How does an antibody grip a helix whose side chains alternate between long, charged arginines and much smaller groups, several of them mere methyls? Arginine offers salt bridges, but these must compete with water, while alanine offers little surface to bury. That is the problem posed by this site on NrdH-redoxin from an Acidobacteriota bacterium, where a helix lies alongside short strands.

The target sequence is: MGRLAGGSGLGTARLTVYSTAWCPDCRRAKRVLEDAQAPFEDVNIDQDAQAEAMVLERSGGRRVVPTLRFDDRLWAFNPDPPLLRRLLTARAAGGPTT

Our starting binder is an antibody Fv: VH: EVKLVESGGGLVQPGGSLRLACATSGFSLSGAFMSWVRQPPGKALEWLGFIFSIEPFETTEYSASVKGRFTISRDNSQSSLYLQMNTLRAEDSATYYCARWDVDDDGDLDYWGQGTLVTVSA VL: DIVMTQSPSSLAVSAGEKVTMNCKSSQSLYLPVLKRYLLAWYQQKPGQSPKLLIYWASNRYSGVPDRFTGSGSGTDFALTISSVQAEDLAVYYCKQGARPTTFGGGTKLEIK

Backbone model:
Amino acid sequence: MGRLAGGSGLGTARLTVYSTAWCPDCRRAKRVLEDAQAPFEDVNIDQDAQAEAMVLERSGGRRVVPTLRFDDRLWAFNPDPPLLRRLLTARAAGGPTT
Amino acid sequence: EVKLVESGGGLVQPGGSLRLACATSGFSLSGAFMSWVRQPPGKALEWLGFIFSIEPFETTEYSASVKGRFTISRDNSQSSLYLQMNTLRAEDSATYYCARWDVDDDGDLDYWGQGTLVTVSA
Amino acid sequence: DIVMTQSPSSLAVSAGEKVTMNCKSSQSLYLPVLKRYLLAWYQQKPGQSPKLLIYWASNRYSGVPDRFTGSGSGTDFALTISSVQAEDLAVYYCKQGARPTTFGGGTKLEIK
């Protein structure tokens, strides 16, 4: 259903991309992040069972890649480039430190 | 056609509260960056804060001058943006504007409402 | 907060003259996610709401006459009006869009 899950606010410290190999949507999302100079941790969920379980839990049982985690506050499930740029802009331009 | 209309201004005593509304049309409020800006009579523009929301996510930012006293919210189903102003002071007297930040297209606050006047006076 | 300093605070010129007004920020306004300087100029005529003139430091907003030119980078920016017209009587504000957003104090332009 929704492409986003989480509470209010957007963290500024850590961005994690949950991905797999041979994932065009993952490459697309990472390109947006790289172009925006947004550092991120890349986690391959085929090689990390704990990460896979976390993606499944947050998505309501779907194995969605890419899944982006903004600290522990916002989860984005395969966001398209316009949405991802809007999230990054909100994080950079108006996000408070908490 | 993008349109913003503020309402809810008026005379209020210090320490009082007031809720302003901004009716929007011509664009989707969901996923938009919306700001409140004020201008005391004869003085410079002062940005107050913004809201960006796309269900269920929402983020706000406030200027130091109003943080803790003012709250920005929105109701996407009614295409409306709100500014709840509490603990009002004389220096809050101003014309209050809502504005849209079109970060993807034109890059800044491209549409403004006409403003609504708030006067805080004993 | 990023401090925006505009100069001069006011000026008066004759119609047809060229004017340049300046805006300086206390730190760089480059925003990598947008690959732009997040600096805008607004015109506010007497009794009216502000209107966007320039975004991303140098891009004219739709419908803005080409006599208005934005320039600058880093921390130093300028708005130039190549041939001032009577309808350009206004206060001009620069604004940075980084965290948190702030406006400059304005430059009042009067036409002699």
């Amino acid at each position: 259903m929704g492409r986003l899950a989480g509470g209010s606010g957007l963290g500024t410290a850590r961005l994690t991309v949950y991905s797999t190999a041979w994932c065009p949507d993952c490459r697309r999302a990472k390109r947006v992040l790289e172009d925006a100079q947004a550092p991120f941790e890349d986690v391959n969920i085929d090689q990390d069972a704990q990460a896979e379980a976390m993606v499944l839990e947050r998505s309501g049982g779907r194995r969605v890649v890419p899944t982006l985690r903004f600290d522990d506050r916002l989860w984005a499930f395969n966001p398209d480039p316009p949405l991802l740029r809007r999230l990054l802009t909100a994080r950079a331009a108006g996000g408070p430190t908490t | 056609e993008v349109k913003l209309v503020e309402s809810g201004g008026g005379l209020v005593q210090p320490g009082g509260s007031l809720r302003l509304a901004c009716a929007t049309s011509g664009f989707s409020l969901s996923g938009a960056f919306m700001s409140w800006v004020r201008q005391p009579p004869g003085k410079a523009l002062e940005w107050l804060g913004f809201i960006f929301s796309i269900e269920p996510f929402e983020t706000t930012e406030y200027s130091a001058s109003v943080k803790g006293r003012f709250t920005i919210s929105r109701d996407n189903s009614q295409s409306s943006l709100y500014l709840q102003m509490n603990t009002l002071r004389a220096e809050d007297s101003a014309t209050y504007y809502c504005a849209r930040w079109d970060v993807d297209d034109d890059g800044d606050l491209d549409y403004w409402g006409q403003g609504t006047l708030v006067t805080v006076s004993a | 907060d990023i401090v925006m300093t505009q100069s001069p605070s006011s000026l008066a010129v004759s119609a047809g003259e060229k004017v340049t007004m300046n805006c300086k920020s206390s730190q760089s306004l480059y925003l990598p996610v947008l690959k732009r300087y997040l600096l805008a100029w607004y015109q506010q005529k007497p009794g009216q709401s502000p209107k966007l003139l320039i975004y991303w430091a140098s891009n004219r907003y739709s419908g803005v006459p080409d006599r208005f030119t934005g320039s600058g980078s880093g921390t130093d920016f300028a708005l130039t009006i190549s041939s001032v017209q009577a309808e350009d009587l206004a206060v001009y504000y620069c604004k940075q869009g980084a965290r948190p957003t702030t406006f400059g104090g304005g430059t009042k332009l009067e036409i002699k």

Numbering is sequential along each chain, rather than by an antibody scheme, and I label binder residues heavy or light. Every structure and outcome here is computed, a plausible prediction that no experiment has verified. We compare each variant with the working design, the best so far.

We begin in CDR-H2, where the heavy P56G substitution is predicted to enhance affinity. The proline packs against target L4, whereas glycine makes no steady contact. Elsewhere, salt bridges appear from heavy E55 to target R3 and from heavy D102 to target R86, so a freer backbone may let the loops settle differently. We carry this replacement forward.

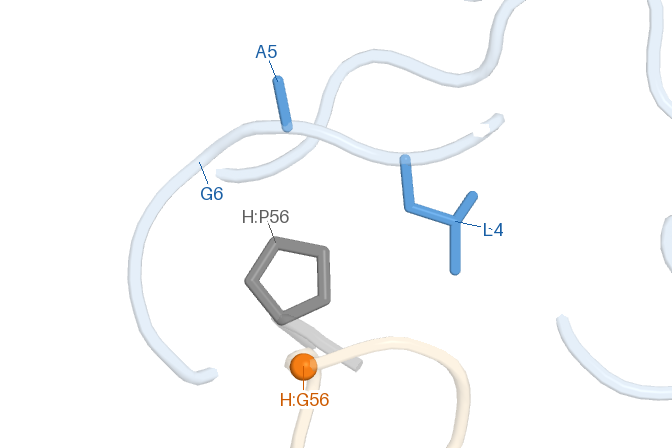
Heavy P56G beside target L4, A5 and G6, with the old side chain gray, the new one orange and target residues blue. Throughout, dashed lines are the polar contacts of just the one model drawn; the discussion ignores those that don't recur across predictions.

Next we model heavy F52D, and it appears to impair binding severely. The phenylalanine lies against target R86 and A90; with aspartate, the model cannot place the antibody reliably. An acid near arginine sounds attractive, but this spot probably needs the ring's nonpolar surface.

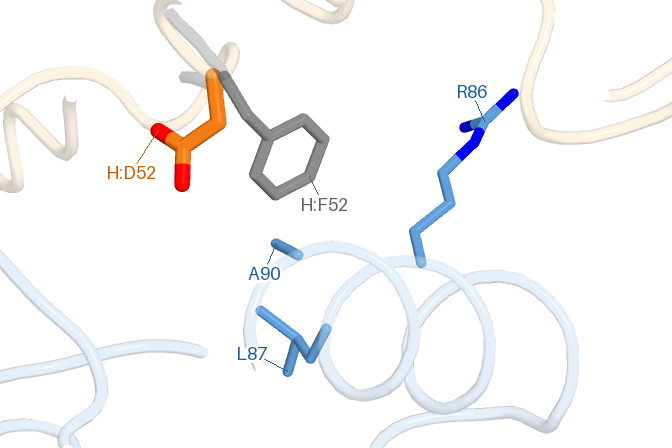
Heavy F52D, laid onto the earlier pose, with target R86, L87 and A90.

Applied together, heavy V103Y, heavy D104Y and light V33F are predicted to be highly detrimental. Heavy V103 only grazes target T89, heavy D104 pairs with target R86, and light V33 rests on target A36 and L88. Three rings add bulk and remove a salt bridge, but without a dependable pose we cannot apportion blame.

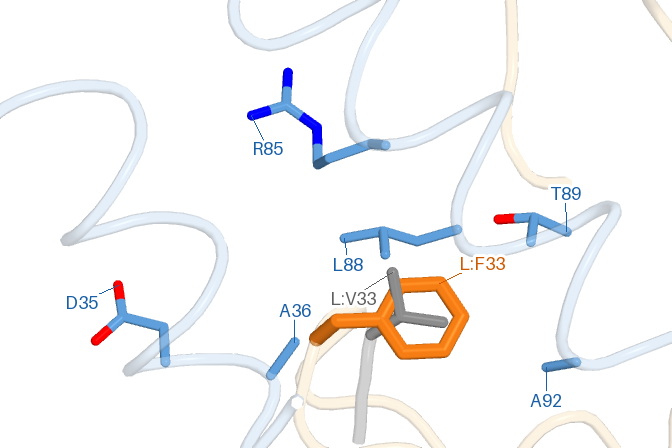
Light V33F with target A36, R85, L88 and their neighbors.

Here we examine heavy F50I with heavy V103R, and predicted binding is diminished. The ring that covers target A93 is gone, and a positive charge arrives beside an arginine-rich helix. Either could hurt; the new placement is too uncertain to tell.

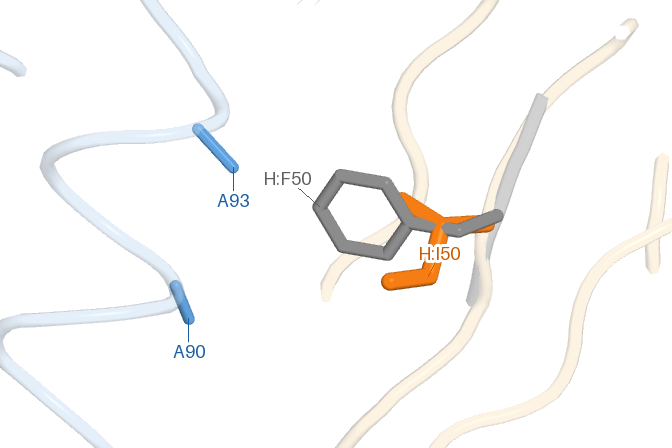
Heavy F50I, laid onto the earlier pose, with target A90 and A93.

The variant with heavy F33Y, E55S and V103I is modeled to bind far worse. It adds a hydroxyl to the ring on target T89 and A90, removes the acid paired with target R3, and enlarges the side chain near target T89. No convincing pose emerges to separate these effects.

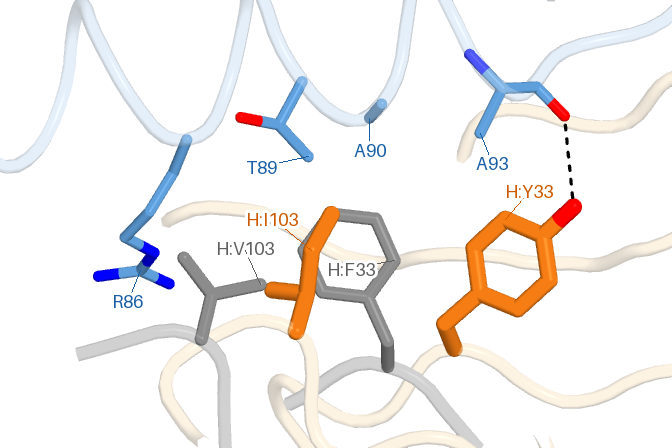
Heavy F33Y and V103I with target R86, T89, A90 and A93.

Note that light V33T with light K35H is expected to weaken the complex. Threonine brings a hydroxyl to the nonpolar contact with target A36 and L88, and histidine, mostly uncharged, is a poor substitute in the lysine's salt bridge to target D35. Both explanations are tentative, since the pose is unresolved.

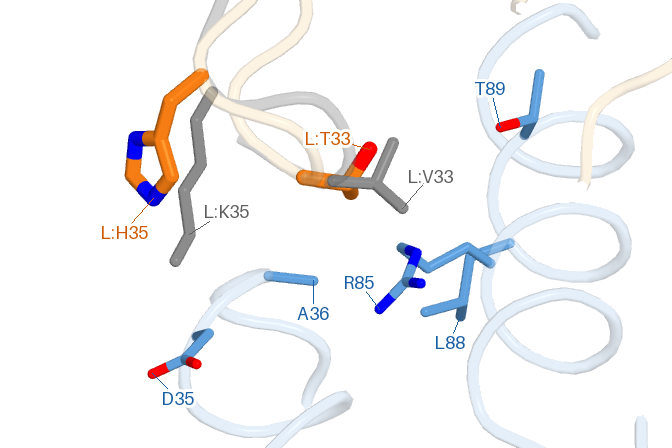
Light V33T and K35H with target D35, A36 and L88.

In CDR-L3, the light P100G substitution enhances predicted affinity. Proline makes no steady contact and lacks an amide hydrogen. Glycine has one, and it forms a backbone-to-backbone hydrogen bond with target A93, which plausibly outweighs the packing that light R99 loses on target A92 and A93. It joins the working design.

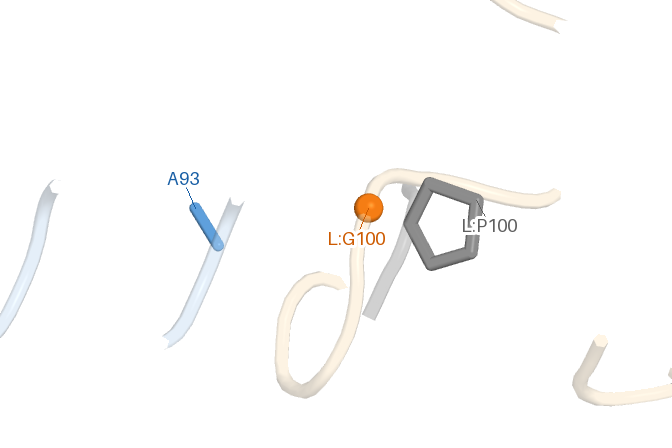
Light P100G beside target A93.

When we model heavy D102W with light L31E, binding appears greatly impaired. The first removes a salt bridge to target R86, and the second puts a charge where leucine brushes target A92. Neither looks chemically comfortable, though we have no reliable pose to inspect.

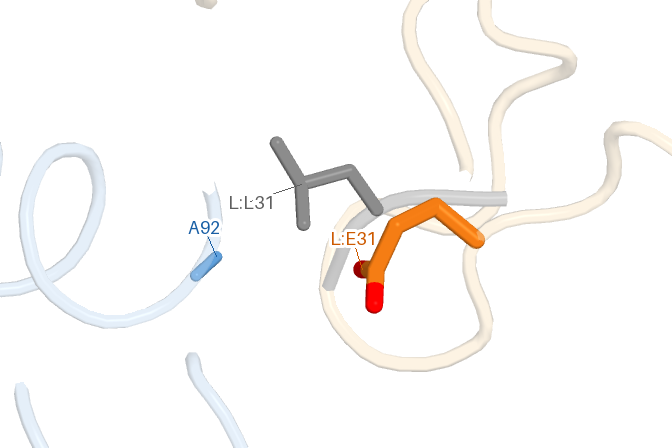
Light L31E beside target A92.

Applied to this binder, heavy F33L, I54L and W101N are predicted to be neutral overall. Heavy L33 keeps target A90 but releases T89, heavy L54 contacts target L4 instead of L83, and the asparagine loses tryptophan's contact with target T89. Heavy T59 gains a hydrogen bond to the backbone of target G9 as heavy E58 loses one. Gains and losses may cancel, and we keep the working design.

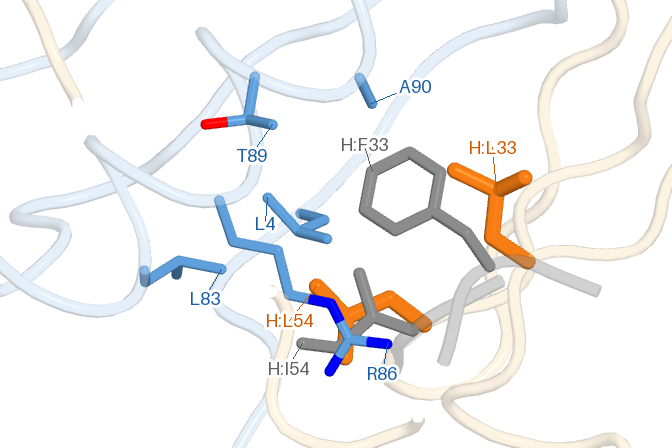
Heavy I54L and F33L with target L4, L83, T89 and A90.

Now consider heavy F52I with light V33L: computed binding is sharply diminished, and the pose becomes uncertain. Both remain hydrophobic, so shape may be the issue. Isoleucine lacks the flat face presented to target R86 and A90, and leucine may fit poorly where valine nestles among target A36, R85, L88 and T89.

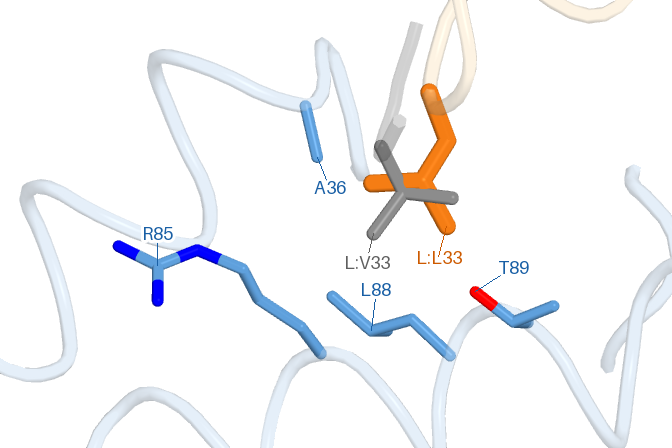
Light V33L with target A36, R85, L88 and T89.

The variant combining heavy F33L and V103I is predicted to bind better. Leucine again keeps only target A90, while isoleucine packs on target R86 and A90, where valine merely skims R86 and T89. Heavy T59 also hydrogen-bonds to the backbone of target G9 and L10. Shrinking one side chain while enlarging the other may suit the helix, and we adopt both.

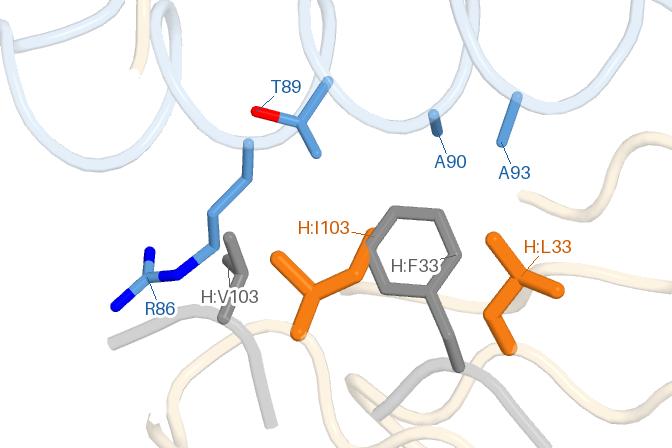
Heavy F33L and V103I with target R86, T89, A90 and A93.

Heavy F57T, heavy T59W and light R36Q together are expected to strengthen the complex. Heavy T57 gives up the ring's contacts with target G6 and L74 but keeps L4 and hydrogen-bonds to its backbone. Heavy W59 trades threonine's backbone bonds for broad packing on target R73, L74, L87, A90 and R91, a patch of aliphatic groups and arginine stems well suited to an indole. Heavy E61 gains a salt bridge to target R73, while light position 36 has no steady contact before or after. All three go forward, sharing the credit.

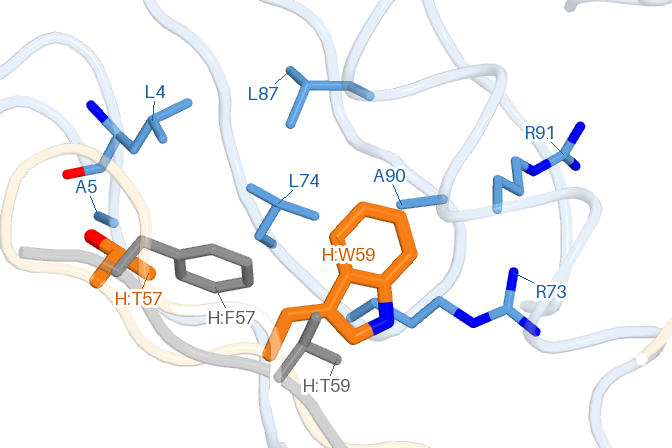
Heavy T59W and F57T with target L4, R73, L74, L87, A90 and R91.

The paired light A98Y and G100S substitutions reduce predicted affinity. Tyrosine, like alanine, hardly reaches target A92. Serine lies against target G95 and loses glycine's backbone bond, which in this working design goes to target A92. Light T101 also loses its backbone bond to target A93, suggesting that the loop has slipped.

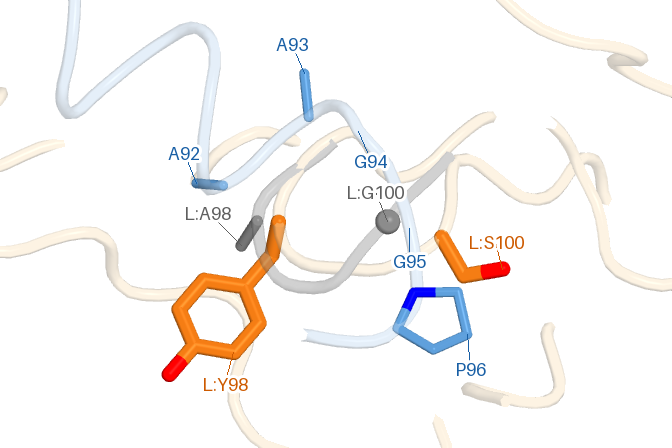
Light G100S and A98Y with target A92 through P96.

Modeling heavy I54F with heavy I103N appears to leave binding unaffected. Phenylalanine contacts target R3 instead of L4 and L83, asparagine gives up most of isoleucine's helix packing, and heavy E55 loses its salt bridge. New contacts to target A93, from heavy W101 and the backbone of light G97, may compensate. We adopt neither replacement.

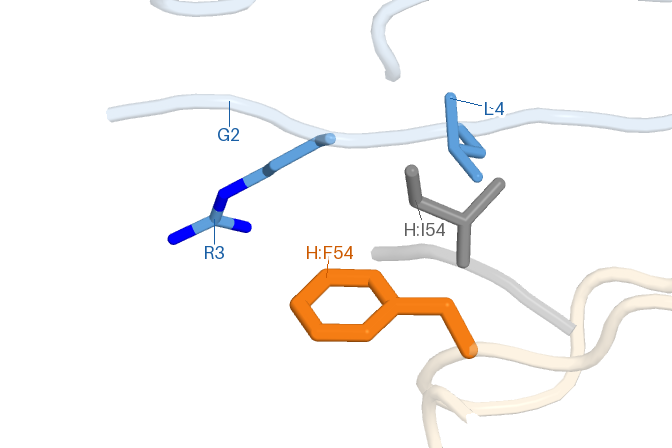
Heavy I54F with target G2, R3 and L4, the old binder laid onto the new pose.

On its own, light V33Y is predicted to be strongly detrimental. Tyrosine keeps target A36 and L88, loses R85, and adds hydrogen bonds to T89 and the backbone of L88. Yet heavy E55 loses target R3, heavy W59 loses target R73, and light P32 loses target A36. The larger ring may shift the whole antibody, buying local bonds at a distant cost.

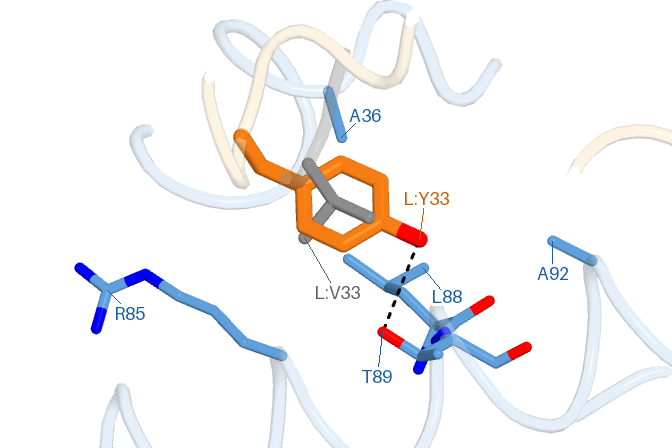
Light V33Y with target A36, R85, L88, T89 and A92.

Here we examine heavy I103V, and predicted binding is essentially unaffected. Valine holds target R86 and T89 but not A90, while heavy F52 regains target R86. The extra carbon seems dispensable in this setting, which cautions against crediting it for the earlier paired gain. Isoleucine stays.

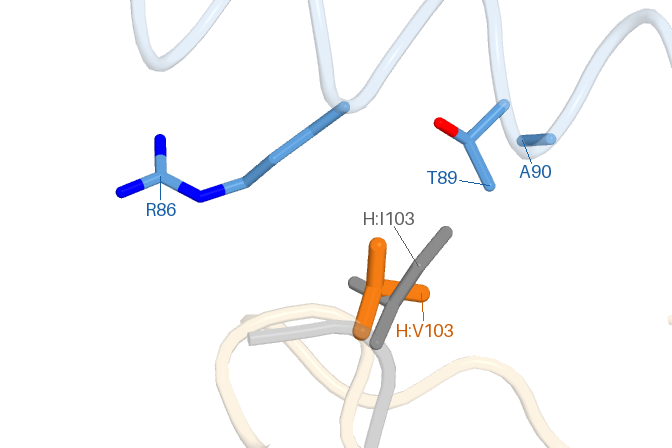
Heavy I103V with target R86, T89 and A90.

The light G100S variant is modeled to bind about as well, so glycine stays. Serine preserves the backbone bond to target A92, as we might expect if the amide is what matters. The earlier loss therefore points to light A98Y, alone or in combination with serine.

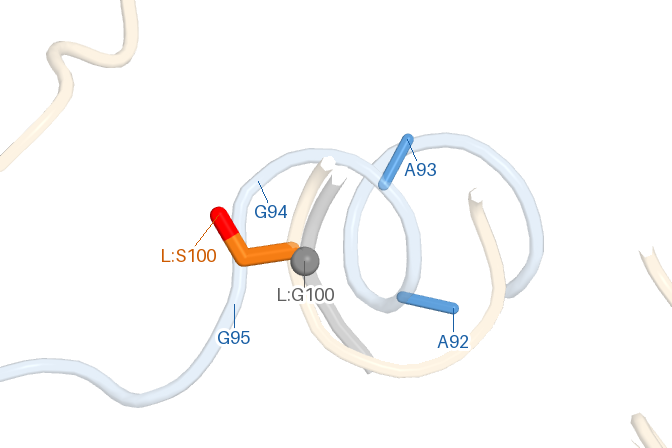
Light G100S with target A92, A93, G94 and G95.

Our best design thus carries heavy F33L, P56G, F57T, T59W and V103I, with light R36Q and P100G. It is predicted to bind far better than the starting antibody, and its interface is modeled with confidence.

Its sequence is: VH: EVKLVESGGGLVQPGGSLRLACATSGFSLSGALMSWVRQPPGKALEWLGFIFSIEGTEWTEYSASVKGRFTISRDNSQSSLYLQMNTLRAEDSATYYCARWDIDDDGDLDYWGQGTLVTVSA VL: DIVMTQSPSSLAVSAGEKVTMNCKSSQSLYLPVLKQYLLAWYQQKPGQSPKLLIYWASNRYSGVPDRFTGSGSGTDFALTISSVQAEDLAVYYCKQGARGTTFGGGTKLEIK

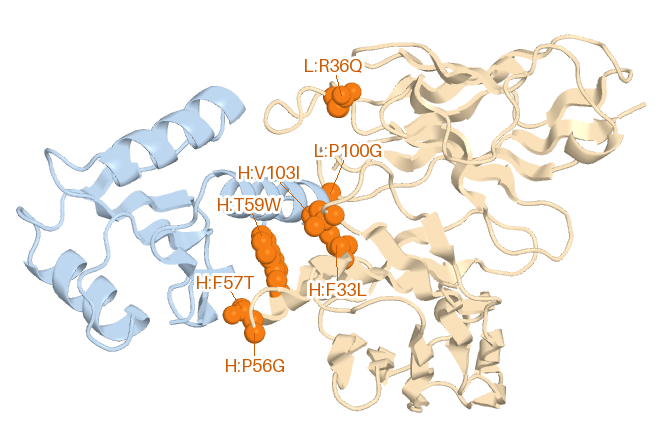
The final complex, with the target pale blue, the binder pale orange and side chains that differ from the start shown as orange spheres.

So what does this target want? The predictions favor nonpolar cover around target A90, supplied by heavy L33, F50, F52 and I103, with heavy W59 reaching across to target L74 and L87. Heavy position 52 appears to need its ring, while heavy 103 accepts valine or isoleucine. Acids at heavy 55, 61 and 104 meet target R3, R73 and R86.

The predictions also favor backbone recognition: glycine at heavy 56 with nearby heavy T57 bonding to target L4, and glycine or serine at light 100, where the loop bonds to target A92 and A93. Against target A36 and L88, they favor a compact valine at light 33.

They argue against proline at heavy 56 or light 100, an acid at heavy 52, and bulk at light 33, where even added hydrogen bonds do not make up for the predicted loss. More tentatively, since these come only from combined replacements, they discourage tyrosine at light 98 and the removal of acids facing target R86.